Fitting a small helical binder to a DUF1579 protein

How does a small helical protein hold on to a surface where greasy side chains lie among polar ones? Our target, a DUF1579 domain-containing protein from Xanthomonadales, offers strands bearing tryptophan, leucine and valine, bordered by loops carrying aspartate and asparagine. A binder has to cover the nonpolar patches without stranding polar groups that would otherwise bond to water.

The target sequence is: MPEPPIWSRIEPSIGQETVMRGRLSTLLFGVLLCTGPAQGQTPPPACTSEAHRQFDFWLGDWEVDGGTDGKTPVGKSSITRVAKGCAIHENWRSANGGDGHSLNALDPATGQWNQFWVGADGVILRLAGGIEDGAMVLGGTLDLANGKPQLQRVTWTPMADGRVSQRWETSDDDGKHWTTSFLGFYRNAK

We start from this 65-residue minibinder: MSEFERLAEQLVELAKQSIDPASKLAALYGARALRKADPGSPEGQALAERARRDIRKMRRQIARQ

Predicted structure:
């Protein structure tokens, strides 16, 4: 039998416990005890920091062009804000009928963005990283079961003309050399 | 080289040539599945048949790129 699903082993967030413990600081407990202590200042809505907006340039309804000439339609994607701004959802639809989805979120405990991708053929890819020189750069590893993992690096770059480029690179030598596997250009759908 | 490894290598090579990112990932996943499969099992043989179909499909898609 395979191991239990990953969600059955998820540990509680340390950040949640820390926030809860820090909210019980009322110096006047002895004066007006018939009202329980008010929570301290209501925390701001979650996921509103500047860091949470770092991937917002990818939001939109896109037609995606690729191929050697950068002008061949390769798919469409709807990139939307979900979970009240805590995540960005990708709904990818290939021109060849493929399908995939991802959730993308900033993890406040690590300061990193994380992507979880699921494709229609059961493919799962996990990426993590953050902003580098104005681009979102996420990396991960794919075990090809040939004795050496393949590194993945995906870079989303906002372009001056309003498009977003997405470059997917791979390395077979532990990051010493990178080969572009896919280069796509996200253009606003009309 | 075994038949399953030959199929896996073909999928990896076609993944490099495809301009469709979803097809690239699916091909890499198929290659991984073949490399982990038991060729003597019905499950392994089903994977090989799927891989042969996917290879033909990808070759046609690539020819139209």
């Amino acid at each position: 039998m395979p191991e239990p699903p990953i969600w059955s082993r998820i540990e509680p967030s340390i950040g949640q416990e820390t926030v809860m413990r820090g909210r019980l600081s009322t110096l006047l407990f002895g004066v007006l005890l018939c009202t329980g202590p008010a929570q301290g200042q209501t925390p701001p809505p979650a996921c509103t920091s500047e860091a949470h907006r770092q991937f917002d340039f990818w939001l939109g309804d896109w037609e995606v062009d690729g191929g050697t000439d950068g002008k061949t339609p390769v798919g469409k994607s709807s990139i939307t804000r979900v979970a009240k701004g805590c995540a960005i959802h990708e709904n990818w639809r290939s021109a060849n009928g493929g399908d995939g989805h991802s959730l993308n979120a900033l993890d406040p405990a690590t300061g990193q963005w994380n992507q979880f991708w699921v494709g229609a053929d059961g493919v799962i890819l996990r990426l993590a990283g953050g902003i580098e020189d104005g681009a979102m750069v996420l990396g991960g590893t794919l075990d090809l079961a040939n004795g050496k993992p393949q590194l993945q690096r995906v870079t989303w770059t906002p372009m001056a003309d309003g498009r977003v480029s997405q470059r997917w690179e791979t390395s077979d030598d532990d990051g010493k050399h990178w080969t572009t596997s896919f280069l796509g250009f996200y253009r606003n759908a009309k | 080289m075994s038949e399953f490894e030959r199929l896996a290598e073909q999928l990896v090579e076609l993944a490099k040539q495809s301009i469709d990112p979803a097809s690239k990932l699916a091909a890499l996943y198929g290659a991984r599945a073949l490399r982990k499969a038991d060729p003597g099992s019905p499950e392994g043989q089903a994977l090989a048949e799927r891989a042969r179909r996917d290879i033909r499909k990808m070759r046609r898609q690539i020819a139209r790129q």

Every structure and binding effect here is predicted by computer, and none is a laboratory measurement. At the start, the binder presents mainly its second helix and the loop leading into it. We compare each design with the baseline, the best one so far, and mutations are always in the binder.

We begin with L28A, in the second helix, and predicted binding is greatly reduced. Leucine here rests against the target's L142 and L144, whereas the alanine version cannot be placed on the target with confidence. Alanine presumably falls short of those leucines, giving up the benefit of burying nonpolar surfaces together. We keep the starting design.

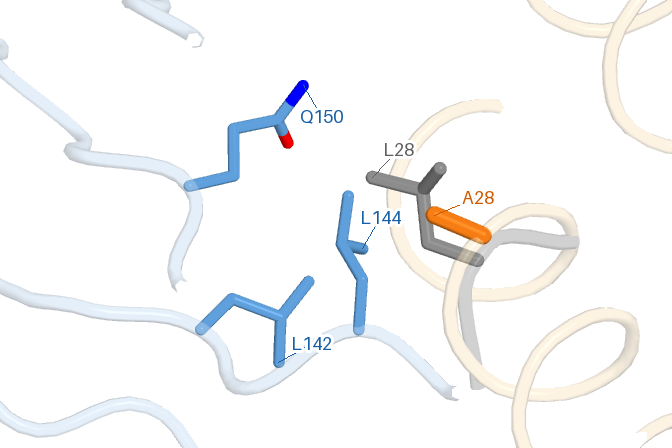
L28A near target L142, L144 and Q150, with the old side chain in gray, the new one in orange and target residues in blue. Throughout, dashed lines are the polar contacts of just the one model drawn; the text follows the consensus of the predictions, so the two can differ.

I19H, in the loop before that helix, gives a poorer predicted binder. The isoleucine lies against target G67, T72 and V74, and with histidine there is no reliable picture of the complex. A flat, polar ring may be a poor substitute for branched hydrocarbon on this patch, and isoleucine stays.

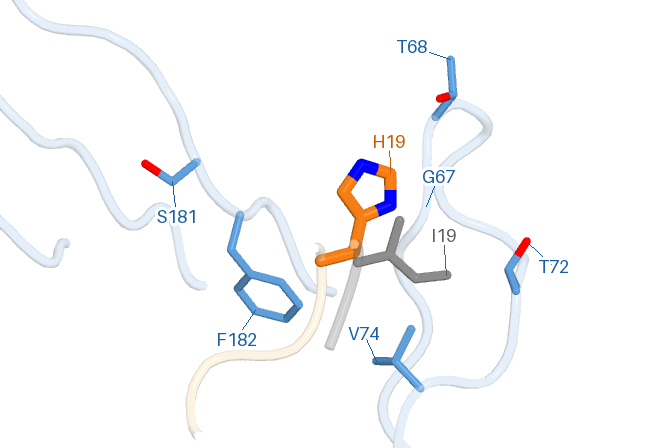
I19H beside target G67, T72 and V74.

With P21Y/K24E, near the start of the second helix, the design is far less likely to bind, by the model. P21 nestles against the target's aromatic W92, W168 and F182. K24 lies along W168, S181 and F182, and hydrogen bonds to S181, including its backbone. The variant finds no convincing placement. Tyrosine may crowd the aromatics, and glutamate cannot donate hydrogen bonds as lysine does, but we cannot divide the blame.

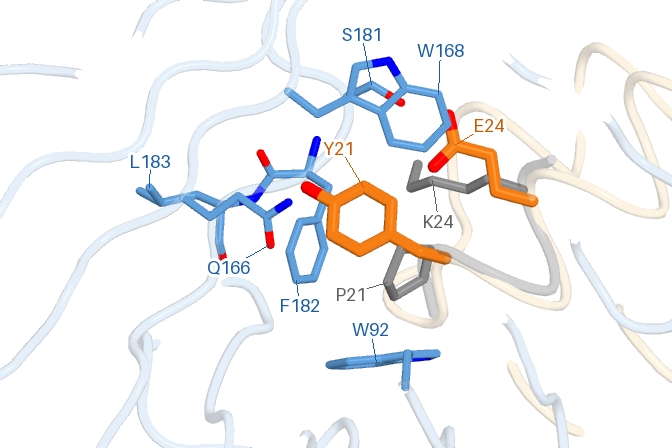
P21Y/K24E laid onto the earlier design's pose, near target W92, W168, S181 and F182.

For D20R/K24G, predicted binding falls sharply. D20, in the loop, hydrogen bonds to target S94, and arginine reverses its charge. Glycine removes the side chain that reaches target W168 and S181, and also tends to loosen a helix. Either could explain why the model settles on no clear arrangement, and the baseline stands.

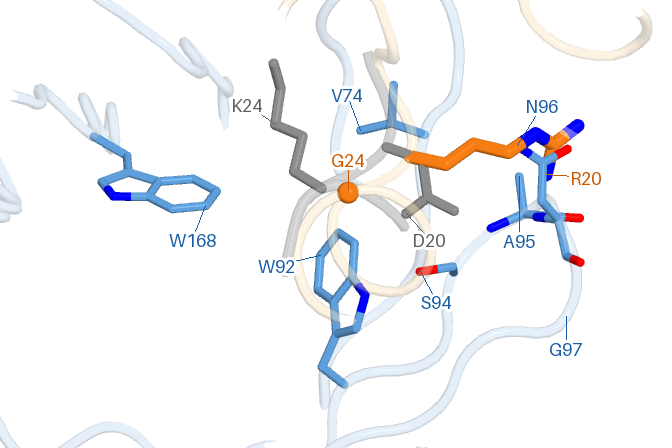
D20R/K24G laid onto the earlier design's pose, near target W92, S94, N96 and W168.

Now consider A22S, early in the second helix, which is a better predicted binder. Alanine only grazes target W92 and S94, while serine makes a hydrogen bond to W92. A hydroxyl seems to suit this spot by supplying a polar partner with very little added bulk. This becomes our baseline.

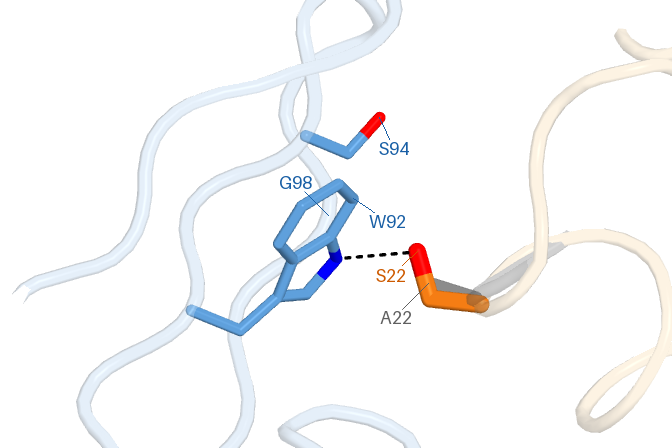
A22S beside target W92, S94 and G98.

On that background, K36R/L47I improves predicted binding. Late in the second helix, K36 forms a salt bridge with target D143 and leans on A145. Arginine retains the bridge, though the A145 contact is not seen in this design. Position 47, in the third helix, has no lasting contact with the target as either residue. Arginine's broad charged group may pair better with aspartate, or isoleucine may alter the binder's own packing. We cannot tell which, and both go forward.

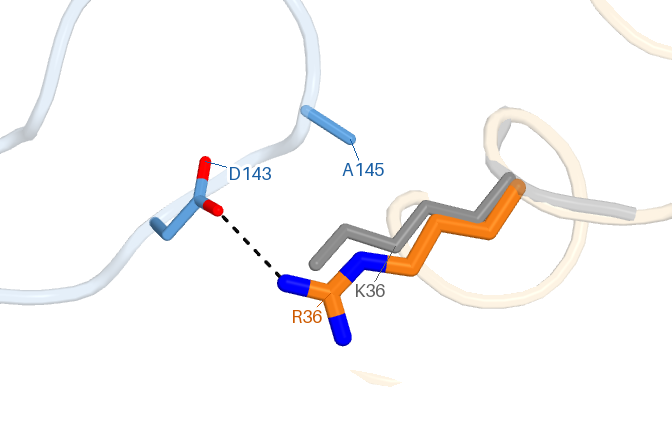
K36R near target D143 and A145.

S23D, in the second helix, leaves predicted binding essentially unchanged. Serine has no persistent target partner, whereas aspartate hydrogen bonds to target N96, which the binder's D20 now also touches. A new bond need not be a net gain, perhaps because the carboxylate gives up water to make it. We keep serine.

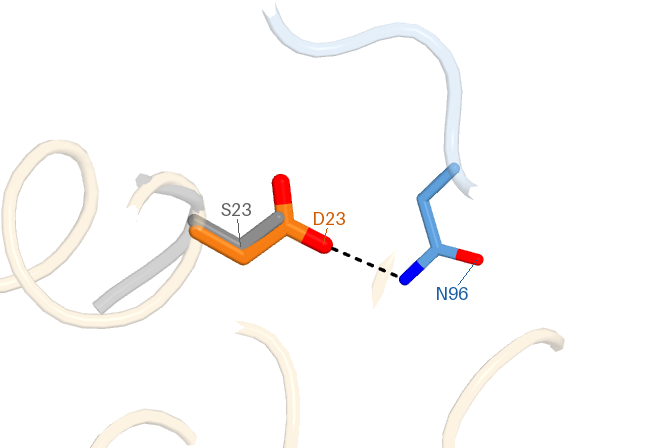
S23D next to target N96.

With D54L, in the third helix, the design is about as likely to bind, by the model. Neither side chain holds a contact with the target, which fits the indifference to swapping charge for hydrocarbon. The mutation is not retained.

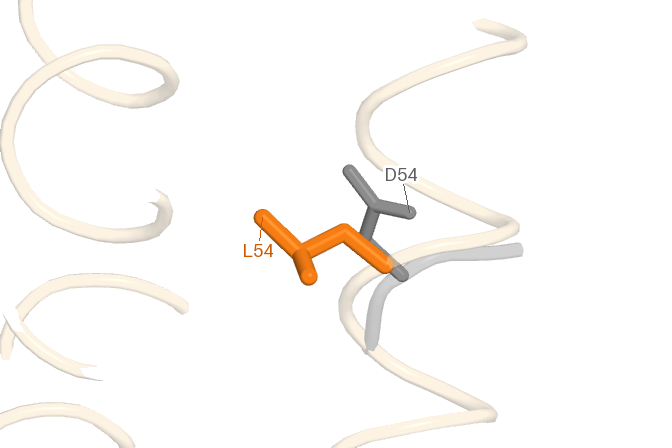
D54L, with no target residue close enough to be drawn.

A31L, back in the second helix, makes a better predicted binder. Alanine has no stable contact, and leucine only brushes target L144. Elsewhere, the binder's L28 gains target W168 and its K57 bonds to the backbone of target N96, while D20 loses a hydrogen bond to N96 and Y29 stops packing against target I124. The benefit may therefore come from a small resettling of the interface more than from leucine's own contact. We adopt it as the baseline.

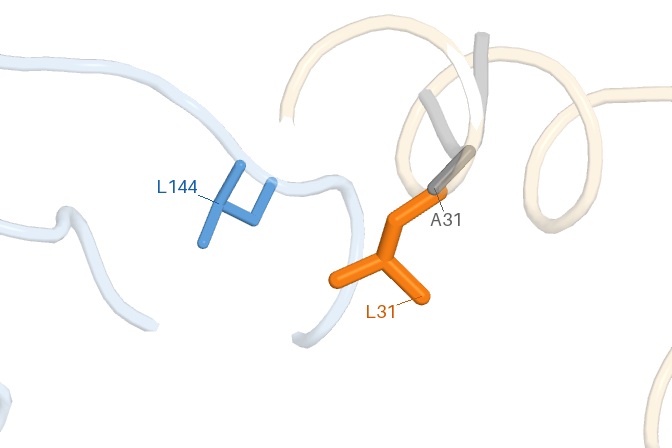
A31L near target L144.

After A26N, in the same helix, predicted binding is about the same. Alanine skims target D121 and V123, and asparagine sits more firmly against D121, but the bond from binder K57 to the target backbone disappears. The two effects may cancel, and we stay with alanine.

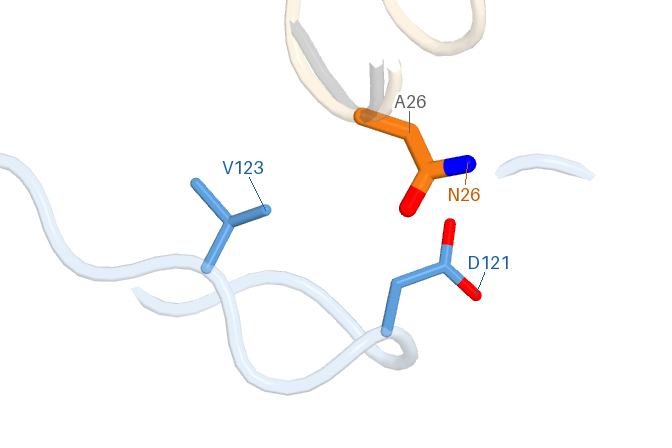
A26N beside target D121 and V123.

K24M/A26W is a much poorer predicted binder. Methionine keeps a long chain that could lie on target W168, but lacks the amine for bonding to the S181 backbone. Tryptophan puts a large ring where alanine just reaches target D121 and V123. No dependable complex emerges, and the lost bond, crowding or both could be responsible. We discard the pair.

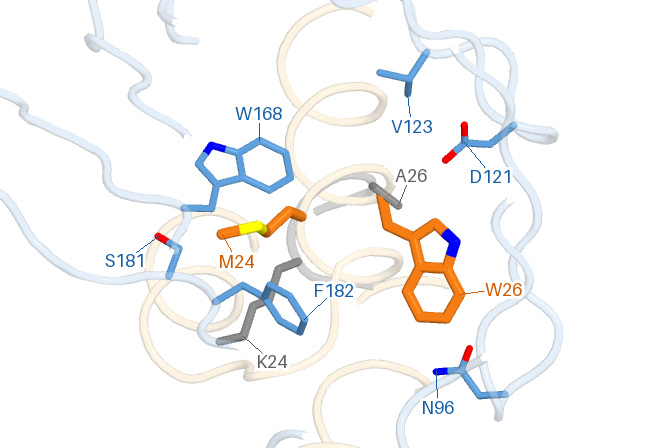
K24M/A26W among target D121, V123, W168 and S181.

We return to L28A, now on the current baseline, and predicted binding is again greatly reduced. This time we can see what goes missing. Leucine contacts target L142, L144 and W168, while alanine scarcely reaches L142. The binder's R32 also loses L144, and R35 loses both its bond to the L144 backbone and its contact with N146. L28 thus appears to hold this stretch of helix against the target loop, and it stays.

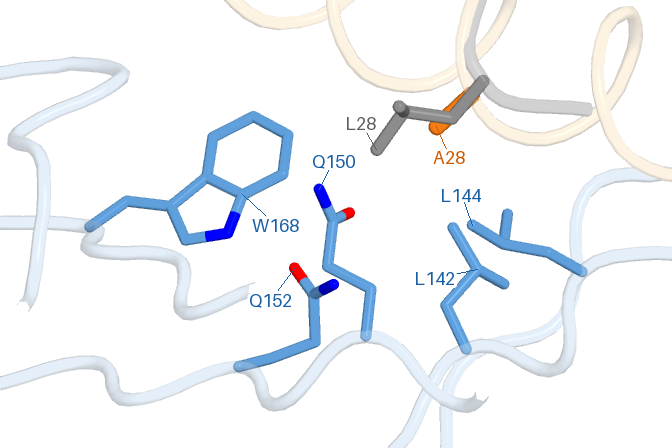
L28A facing target L142, L144 and W168.

With K24I/A26D, the design is much less likely to bind, by the model, and its position on the target is uncertain. Isoleucine cannot reproduce lysine's hydrogen bond to target S181, and aspartate brings a negative charge near target D121, where neutral asparagine is tolerated. Both are plausible costs, and neither mutation is kept.

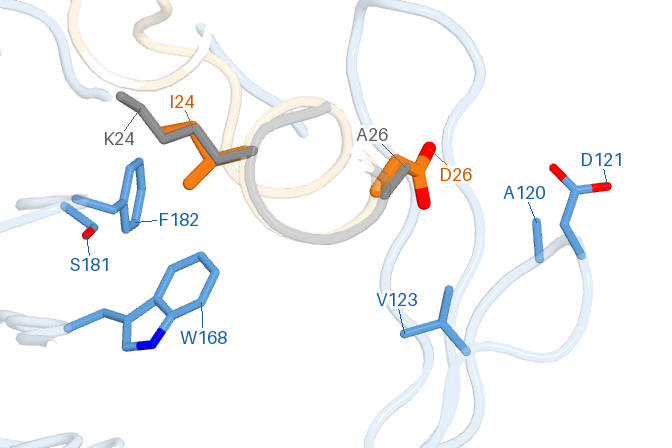
K24I/A26D near target D121, V123, W168 and S181.

Y29I, midway along the second helix, reduces predicted binding. Both side chains lie against target V123 and L142, but only tyrosine hydrogen bonds to the backbone of I124. The binder's L28 also slips off target L144. Hydrocarbon alone seems insufficient here, so tyrosine remains.

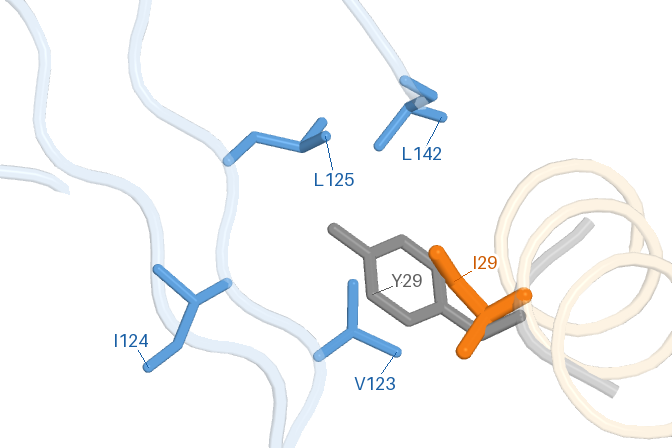
Y29I against target V123, I124 and L142.

K24Q/R32F gives a far poorer predicted binder. Glutamine can donate hydrogen bonds, but it is shorter than the lysine reaching target S181, and uncharged. Phenylalanine replaces a flexible, positive side chain, lying along target D143 and L144, with a rigid ring. The model offers no trustworthy arrangement, so the cause is unresolved and the baseline holds.

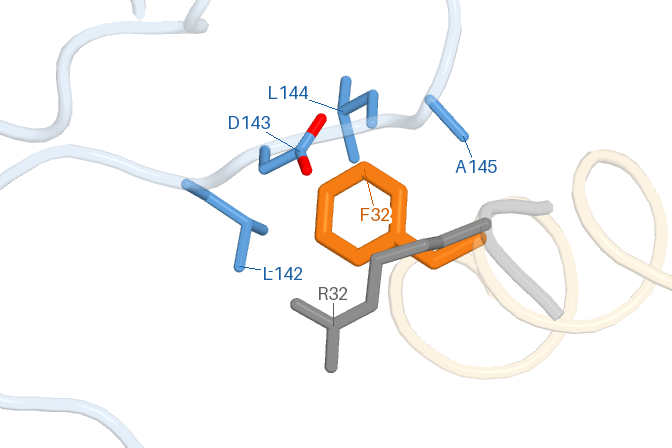
R32F from K24Q/R32F, laid onto the earlier design's pose, near target L142, D143, L144 and A145.

Our best design, then, carries A22S/A31L/K36R/L47I. It is a far better predicted binder than the starting one, with a confidently modelled interface.

Its sequence is: MSEFERLAEQLVELAKQSIDPSSKLAALYGLRALRRADPGSPEGQAIAERARRDIRKMRRQIARQ

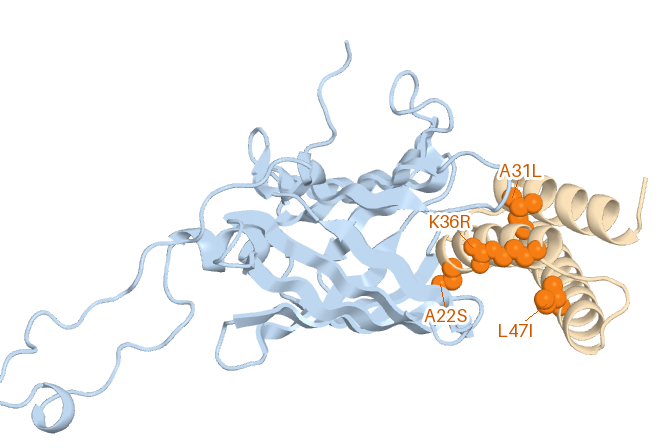
The whole final complex, with the target in pale blue, the binder in pale orange and side chains that differ from the start as orange spheres.

So what does this target want? The predictions favor a nonpolar center, with binder L28 against target L142, L144 and W168, and the untested L25 against W117, V123 and W168. They favor branched hydrocarbon at binder position 19, a small hydroxyl at 22 for target W92, leucine at 31, and tyrosine at 29, which both packs and bonds to the target backbone. Along the target's D143 to N146 loop, the favored design places R32, R35 and R36, although the gain with R36 is inseparable from L47I.

They also favor keeping binder D20, P21 and K24. Every design that replaces K24 is a much poorer predicted binder, though each carries a second mutation. Avoid shrinking L28, putting histidine at 19 or trading Y29 for isoleucine, and be wary of bulk or negative charge at 26. Extra polar contacts from 23 or 26, and a leucine at 54, bring no predicted advantage.